# Editing an antibody Fv against a DUF7079 domain-containing protein

The target is a DUF7079 domain-containing protein from Enterobacterales.

Target sequence: MEDQLVYFDLCGALSDIFVDNEVDLKYISSIAKKFPVATVEEIFFEWVAPVCYTNLLTPAPSIWSGFDKKSLWIDICEYKSKKGFAAKCKHKMLVSILKIAYKKEWLSLKYEILQR

Starting Fv, numbered sequentially along each chain: VH: QVQLVQSGAEVKKPGASVKVSCKASGYTSPVDFIHWVRQAPGQGLEWMGTINLNIGYINYAQKFQGRVSMTRDTSTSTVYMELSSLRYEDTAVYYCARLTLELDPDDPRELHILFRYWGQGTLVTVSS VL: QSVLTQPASVSGSPGQSITISCTGTSSFNIGDGLVSWYQQHPGKAPKLMIYEVSNRLSGVSSRFSGSKSGNTASLTISGLQAEDEADYYCFSFGDYNTLVFGGGTKLTVL

Predicted starting complex, target first:
């Protein structure tokens, strides 16, 4: 969706939280500050986390070095395009689980976003 | 492989407490929720609560609120369930079980929420 | 009282098909959730058979199938065999990462 492309860089930055590297919260925050914090939270838990967590379960060295931004965006768009009752229910359950599991990571980023 | 190994059977008197351990081996993840479920003789499965091994999130079933305590030791990948003020009706097999997020075997883009890995069970007998 | 209602028992003869139902309440509508089914033989831990309404876990016989209509989920076992004699539980996730089990159904193979 072309009107959703404003979030392309944000999704790429947020995906760094899911790689087994040191996370640069200041960099992520510099991009996230362009958006309301509630929007960043929604995109993080409802768009990025479900897709990134799924990709981490796939055995591949490329996942350990980071996510390719274009591939990530394509995966997010495909994930969001899934409709139907079962997909909606699973999405709600998955988001609930991920909000608990990544609460510390989100709060660390939120703290950075809310600084000056 | 994912395995859950529980501590051995216990015999307790009414009014005592019991602490059952559950060691998780194999792959661990941020969504590492361990649930406790008990089953009295001839009865069904009864959920007691959950603890996340990595972050310590806890949620107790309302029936057990005030009598159950769940703790964790991340260095040994072990969770504990302690039930206090034991009564005769607390005689049951106590299971730990693990929630997992797993890929669909036919579609590597599809994620599933599964509740399939169970410990062997720990018999707790409350007897005078 | 369980918020998921199952019949206490069902029976069938070898080779027949049987269905075990699991019905939610007005306050716990399994039409909004994903149902799983467990098989439990005496003295053993529950074994997951069906997850997310209709998906068989790897290694589970195709004789087992799951479906849902309205507020009722169903487990159907076709070609009934003696080893299918067990207790069967439906299961759903509740609010706030809670678990909800049905009361269980004893299947007898005559």
């Amino acid at each position: 969706m072309e009107d959703q492309l404003v979030y392309f860089d944000l999704c790429g930055a947020l995906s760094d939280i899911f790689v087994d590297n040191e996370v640069d919260l200041k960099y992520i925050s510099s991009i996230a500050k362009k958006f309301p914090v509630a929007t960043v939270e929604e995109i993080f838990f409802e768009w990025v986390a479900p897709v990134c967590y799924t990709n981490l379960l796939t055995p591949a060295p490329s996942i350990w070095s980071g996510f390719d931004k274009k591939s990530l965006w394509i995966d997010i768009c495909e994930y969001k395009s899934k409709k139907g009752f079962a997909a909606k229910c699973k999405h709600k359950m998955l988001v609930s689980i991920l909000k608990i599991a990544y609460k510390k990571e989100w709060l660390s980023l939120k703290y950075e976003i809310l600084q000056r | 492989q994912v395995q859950l190994v529980q501590s051995g059977a216990e015999v307790k008197k009414p009014g005592a407490s019991v602490k059952v351990s559950c060691k998780a081996s194999g792959y661990t993840s941020p969504v590492d929720f361990i649930h406790w479920v008990r089953q009295a003789p001839g009865q069904g499965l009864e959920w007691m609560g959950t603890i996340n091994l990595n972050i310590g999130y806890i949620n107790y079933a309302q029936k057990f609120q005030g009598r159950v305590s769940m703790t964790r030791d991340t260095s040994t990948s072990t969770v504990y369930m302690e039930l206090s003020s034991l009564r005769y009706e607390d005689t049951a097999v106590y299971y730990c079980a693990r929630l997992t997020l797993e890929l669909d075997p036919d579609d590597p883009r599809e994620l599933h929420i599964l509740f399939r890995y169970w410990g062997q069970g720990t018999l707790v007998t409350v007897s005078s | 009282q369980s918020v998921l209602t199952q019949p206490a028992s069902v029976s069938g003869s070898p080779g027949q098909s049987i269905t075990i139902s699991c019905t939610g309440t007005s306050s716990f509508n399994i039409g909004d959730g994903l149902v799983s089914w467990y098989q439990q033989h005496p003295g053993k831990a529950p074994k997951l058979m069906i997850y997310e309404v209709s998906n068989r876990l790897s290694g589970v016989s195709s004789r087992f199938s799951g479906s849902k209509s309205g507020n009722t989920a169903s487990l159907t076992i076709s070609g009934l065999q003696a080893e299918d004699e067990a207790d069967y539980y439906c299961f759903s996730f509740g609010d706030y990462n809670t678990l909800v089990f049905g009361g269980g159904t004893k299947l007898t193979v005559l």

Every structure here is predicted, and each verdict on binding is computed from those structures rather than measured.

## VH isoleucine 55 to valine, VH leucine 111 to arginine and VL glutamate 52 to serine

This mutant ranks lower than the starting design, which remains the template, the base for further edits. In CDR-H2, the shorter VH Val55 only grazes target Ile100. In CDR-H3, VH Arg111 gains a hydrogen bond to the backbone of target Pro50 but gives up the leucine's packing against Thr54 and Leu94. VL Ser52 loses the glutamate's salt bridge to target Lys90. Any of these losses could contribute.

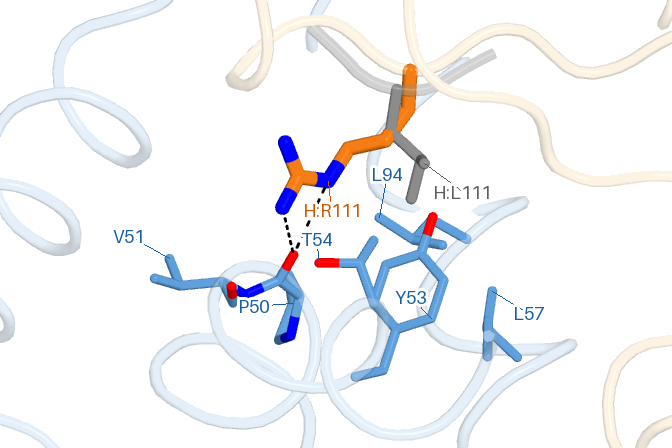
VH leucine 111 (gray) to arginine (orange), with target residues in blue, including Pro50, Tyr53, Thr54 and Leu94. Only one of the repeated predictions is pictured each time, with dashes for its possible hydrogen bonds; the text counts only contacts that most of the models share.

## VH leucine 103 to glutamine

With this CDR-H3 edit the modelled interaction is about unchanged, and the template stays. The leucine lies against target Thr54 and Leu57, while glutamine keeps only Leu57. The position seems to tolerate a polar side chain of similar size.

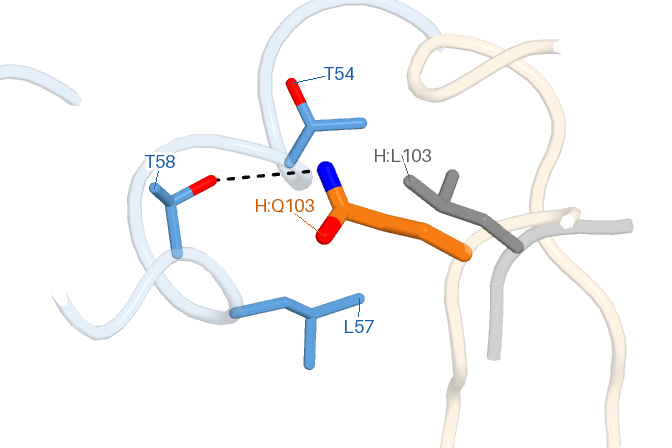
VH leucine 103 to glutamine, beside target Thr54, Leu57 and Thr58.

## VH tyrosine 57 to glycine

Removing this CDR-H2 side chain weakens the modelled interaction, so the edit is dropped. The ring rests on target Ile100, and glycine has nothing to put in its place, probably leaving hydrophobic surface uncovered. The salt bridge from VH Arg109 to target Asp75 also disappears.

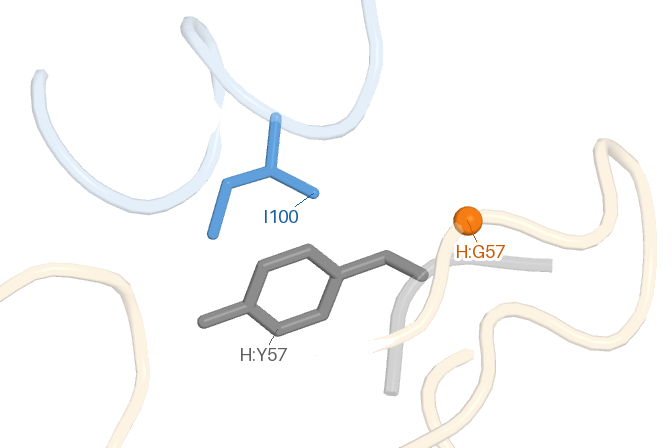
VH tyrosine 57 to glycine, beside target Ile100.

## VH proline 30 to lysine

This CDR-H1 mutant is more likely to bind, by the model, and becomes the template. Lysine preserves the proline's packing against target Tyr102 and adds a salt bridge to Glu105. Its hydrocarbon stem and charged tip plausibly suit a site where an aromatic ring neighbours an acid.

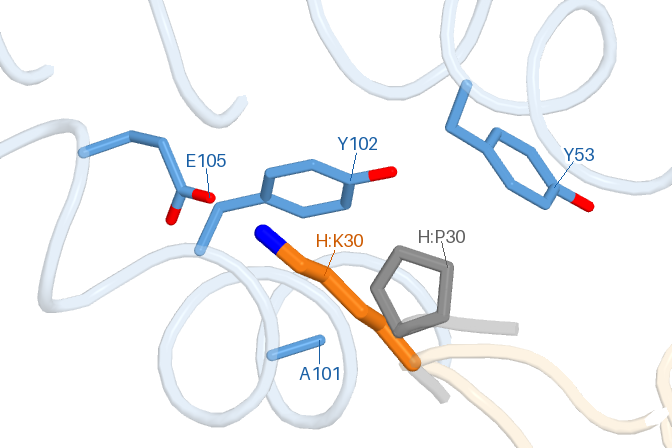
VH proline 30 to lysine, with target Tyr53, Ala101, Tyr102 and Glu105.

## VH lysine 30 to valine, VH tyrosine 57 to valine and VL leucine 34 to glutamine

Together these edits rank far lower, and none is kept. The complex cannot be placed with confidence, so the new contacts are unknown. In the template, VH Lys30 engages target Tyr102 and Glu105, VH Tyr57 covers Ile100, and VL Leu34 in CDR-L1 lies against Ala86, Cys89 and Lys90. Disturbing these anchors at once may be too much, though no single edit can be blamed.

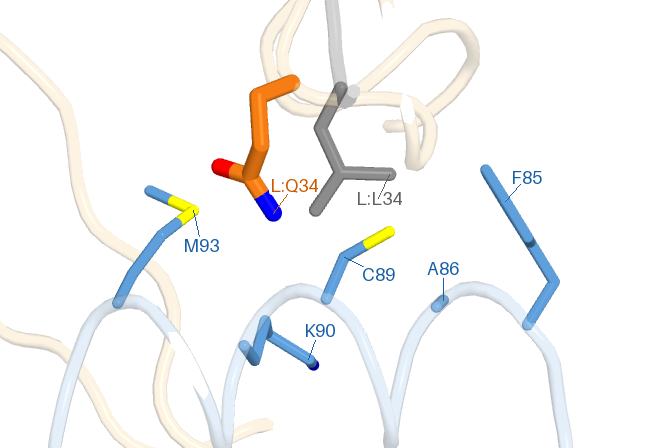
VL leucine 34 to glutamine, laid onto the template's pose near target Phe85, Ala86, Cys89, Lys90 and Met93.

## VL leucine 99 to phenylalanine

The mutant ranks level with the template and is set aside. Neither side chain at this CDR-L3 position makes lasting contact with the target here, which may explain the lack of effect. VL Leu34 slips off target Ala86 at no evident cost.

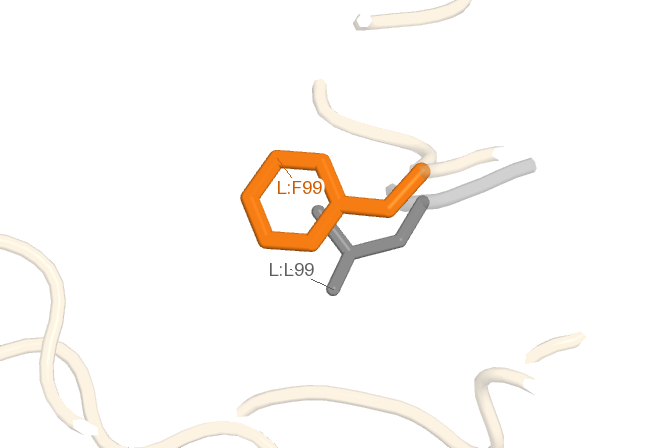
VL leucine 99 to phenylalanine, with no target residue close enough to draw.

## VH tyrosine 27 to methionine, VH valine 31 to isoleucine and VL aspartate 32 to tryptophan

By the model, this mutant is about as likely to bind as the template, which stands. In CDR-H1, VH Met27 loses the tyrosine's faint contact with target Leu56 and Leu57, while VH Ile31 keeps Ile97 and reaches Tyr53. VL Trp32 settles against target Cys89, which the aspartate only brushes. The added packing brings no net gain, though opposing effects could be hidden.

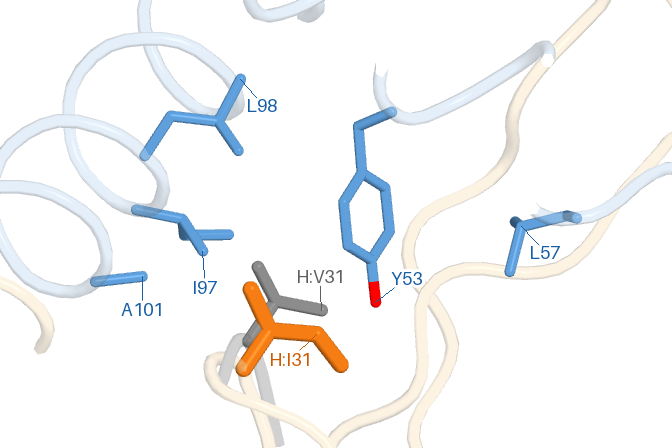
VH valine 31 to isoleucine, with target Tyr53, Leu57, Ile97, Leu98 and Ala101.

## VH lysine 30 to leucine

The modelled interaction gets weaker, and the lysine is retained. Leucine still lies against target Tyr102 but cannot pair with Glu105, and a new contact between VL Lys68 and target Phe85 does not compensate. Since proline and leucine both reach Tyr102, the lysine's advantage most likely comes from its charge.

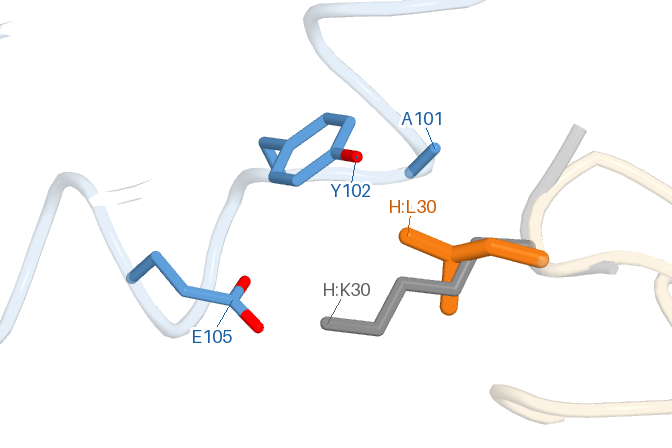
VH lysine 30 to leucine, near target Ala101, Tyr102 and Glu105.

## VH tyrosine 27 to arginine

This edit leaves the ranking essentially where it is and is not adopted. The tyrosine only skims target Leu56 and Leu57, and arginine finds no stable partner. As with methionine, losing so marginal a contact appears to matter little.

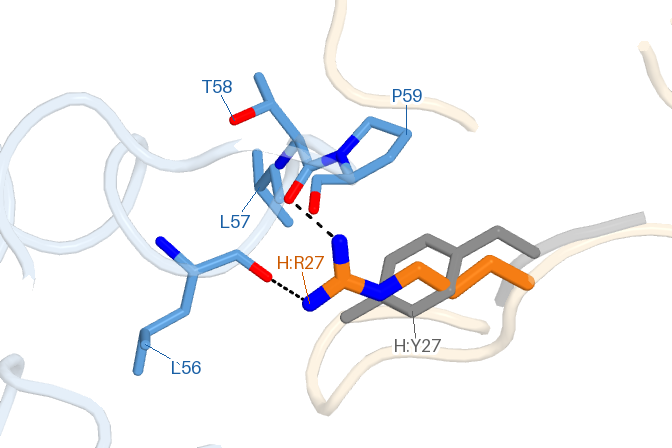
VH tyrosine 27 to arginine, near target Leu56, Leu57, Thr58 and Pro59.

## VH valine 31 to leucine, VH isoleucine 113 to phenylalanine and VL glutamate 52 to aspartate

The modelled interaction holds steady, and the template is unchanged. VH Leu31 extends from target Ile97 to Tyr53 and Leu57. In CDR-H3, VH Phe113 adds target Lys90 and Leu94 to Met93 and Ile97. In CDR-L2, the shorter VL Asp52 keeps the salt bridge to target Lys90 but not the packing. Meanwhile VH Leu101 loses target Tyr53, so the larger side chains may redistribute contact more than improve it.

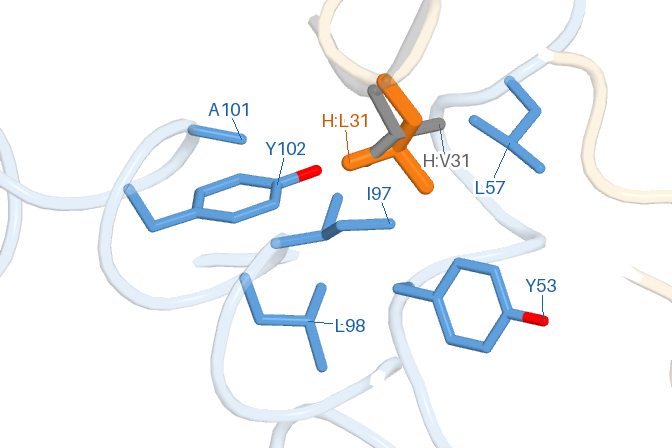
VH valine 31 to leucine, with target Tyr53, Leu57, Ile97 and Ala101.

## VL glycine 33 to histidine

This CDR-L1 mutant ranks higher and takes over as the template. Histidine, like glycine, makes only glancing contact with target Phe85 and Cys89, although VL Lys68 now rests on Phe85. These contacts do not really explain the gain. Replacing a flexible glycine might steady the loop, but that is conjecture.

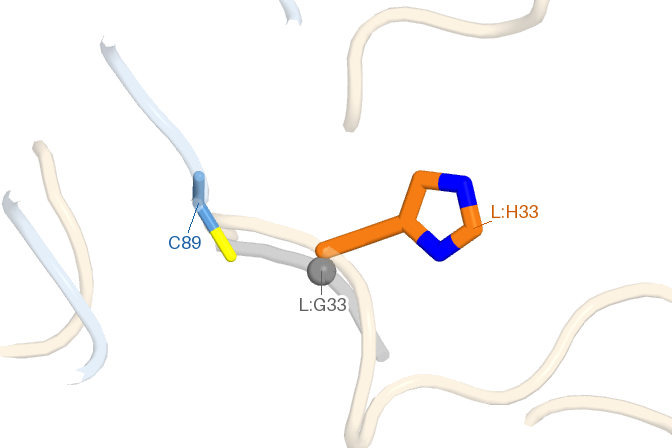
VL glycine 33 to histidine, beside target Cys89.

## VL asparagine 97 to serine

Binding is neither more nor less likely, by the model, so the asparagine stays. It sits in CDR-L3 just within reach of target Ser96, Ile97 and Ile100, and serine brushes only Ile100. Elsewhere VH Glu110 gains a salt bridge to target Lys82, while VL Lys68 leaves Phe85, suggesting that this Phe85 contact is dispensable.

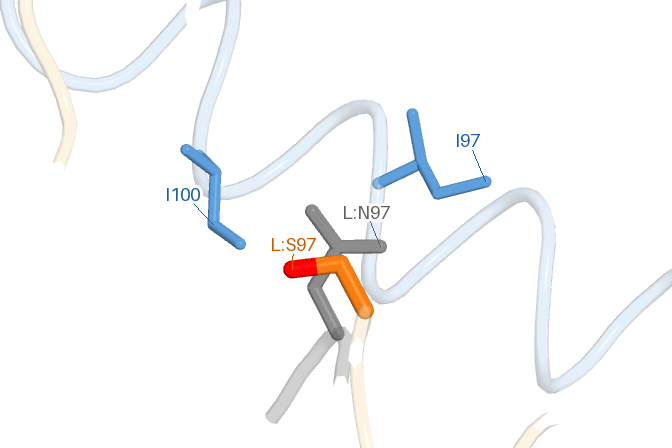
VL asparagine 97 to serine, near target Ile97 and Ile100.

## VH arginine 109 to lysine, VL tyrosine 96 to methionine and VL leucine 99 to phenylalanine

The modelled interaction gets stronger, and all three edits enter the template. In CDR-H3, VH Lys109 keeps the salt bridge to target Asp75 but loses the arginine's links to Glu78 and Lys82. In CDR-L3, VL Tyr96 hardly meets target Ser96, whereas methionine nestles against Met93, Ser96, Ile97 and Ile100 and forms a backbone hydrogen bond with Ser96. VL Phe99 now reaches target Met93, and VL Asp32 gains a salt bridge to Lys92.

A flexible, nonpolar methionine plausibly fits this largely hydrophobic helix face better than a rigid ring. The phenylalanine, neutral alone in an earlier template, may depend on its new neighbours. The credit cannot be divided among the edits.

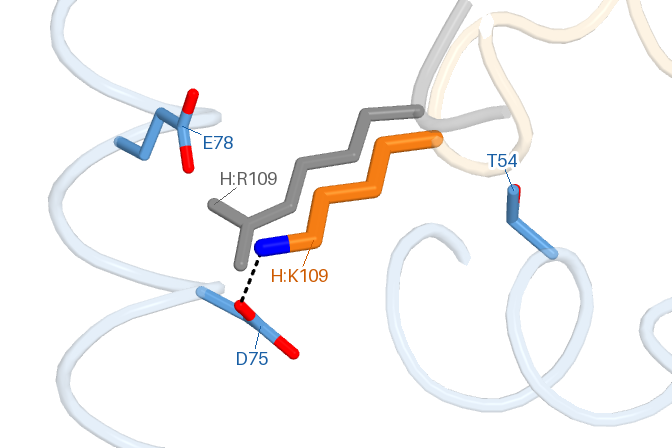
VH arginine 109 to lysine, with target Thr54, Asp75 and Glu78.

## VH tyrosine 57 to phenylalanine, VH leucine 99 to histidine and VH leucine 111 to phenylalanine

This mutant is less likely to bind, by the model, and is discarded. VH Phe57 still covers target Ile100, and VH His99 in CDR-H3, like the leucine, only grazes Met93 and Ile97. VH Phe111 keeps target Leu94 and the backbone hydrogen bond to Lys90, adding packing on that lysine. However, VH Ile113 loses target Leu94 and Ile97, and VH Leu103 loses Leu57, despite new CDR-H1 contacts. The new rings may displace CDR-H3, although no edit is isolated.

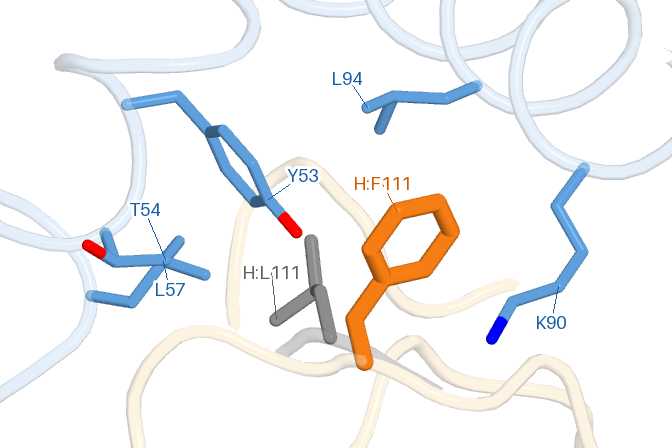
VH leucine 111 to phenylalanine, with target Tyr53, Thr54, Leu57, Lys90 and Leu94.

## The resulting design

The best design carries VH Lys30 and Lys109 with VL His33, Met96 and Phe99. It ranks far higher than the start, and its interface is predicted with confidence.

Final sequence: VH: QVQLVQSGAEVKKPGASVKVSCKASGYTSKVDFIHWVRQAPGQGLEWMGTINLNIGYINYAQKFQGRVSMTRDTSTSTVYMELSSLRYEDTAVYYCARLTLELDPDDPKELHILFRYWGQGTLVTVSS VL: QSVLTQPASVSGSPGQSITISCTGTSSFNIGDHLVSWYQQHPGKAPKLMIYEVSNRLSGVSSRFSGSKSGNTASLTISGLQAEDEADYYCFSFGDMNTFVFGGGTKLTVL

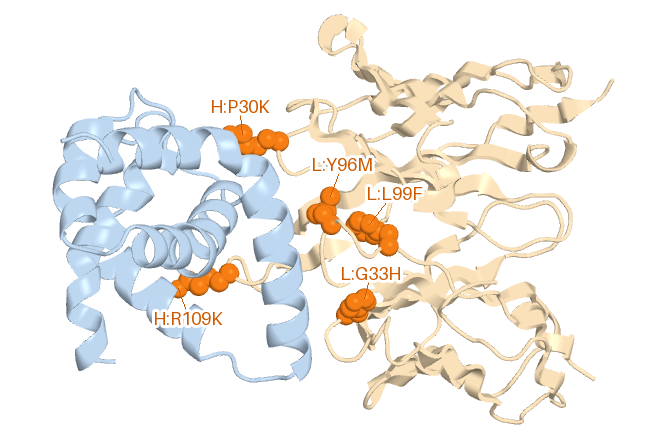
The final complex, with the target pale blue, the binder pale orange and side chains that differ from the start as orange spheres.

## What this target wants from a binder

The predictions favor nonpolar cover for the helical surface formed by target Tyr53, Met93, Leu94, Ile97 and Ile100. Aliphatic side chains at VH 31, 101, 111 and 113 supply much of it, joined by VL Leu34, Phe93, Met96 and Phe99. VH Phe33, Ile55 and Tyr57 gather around target Ile100.

Around this core, the predictions favor complementary charges. The best supported is VH Lys30 opposite target Glu105. The best design also sets a basic VH 109 against target Asp75, and acidic VH 110, VL 52 and VL 32 against target Lys82, Lys90 and Lys92. Histidine is favored over glycine at VL 33 for unclear reasons, while VH 27, VH 103 and VL 97 tolerate the edits tried.

The predictions argue against removing the charge at VH 30 or stripping the side chain from VH 57. Arginine or phenylalanine at VH 111 and loss of the acid at VL 52 also warrant caution, though these appear only in combined mutants. Extra bulk at VH 31 or 113, likewise tried only in combination, adds contacts without a predicted gain in binding.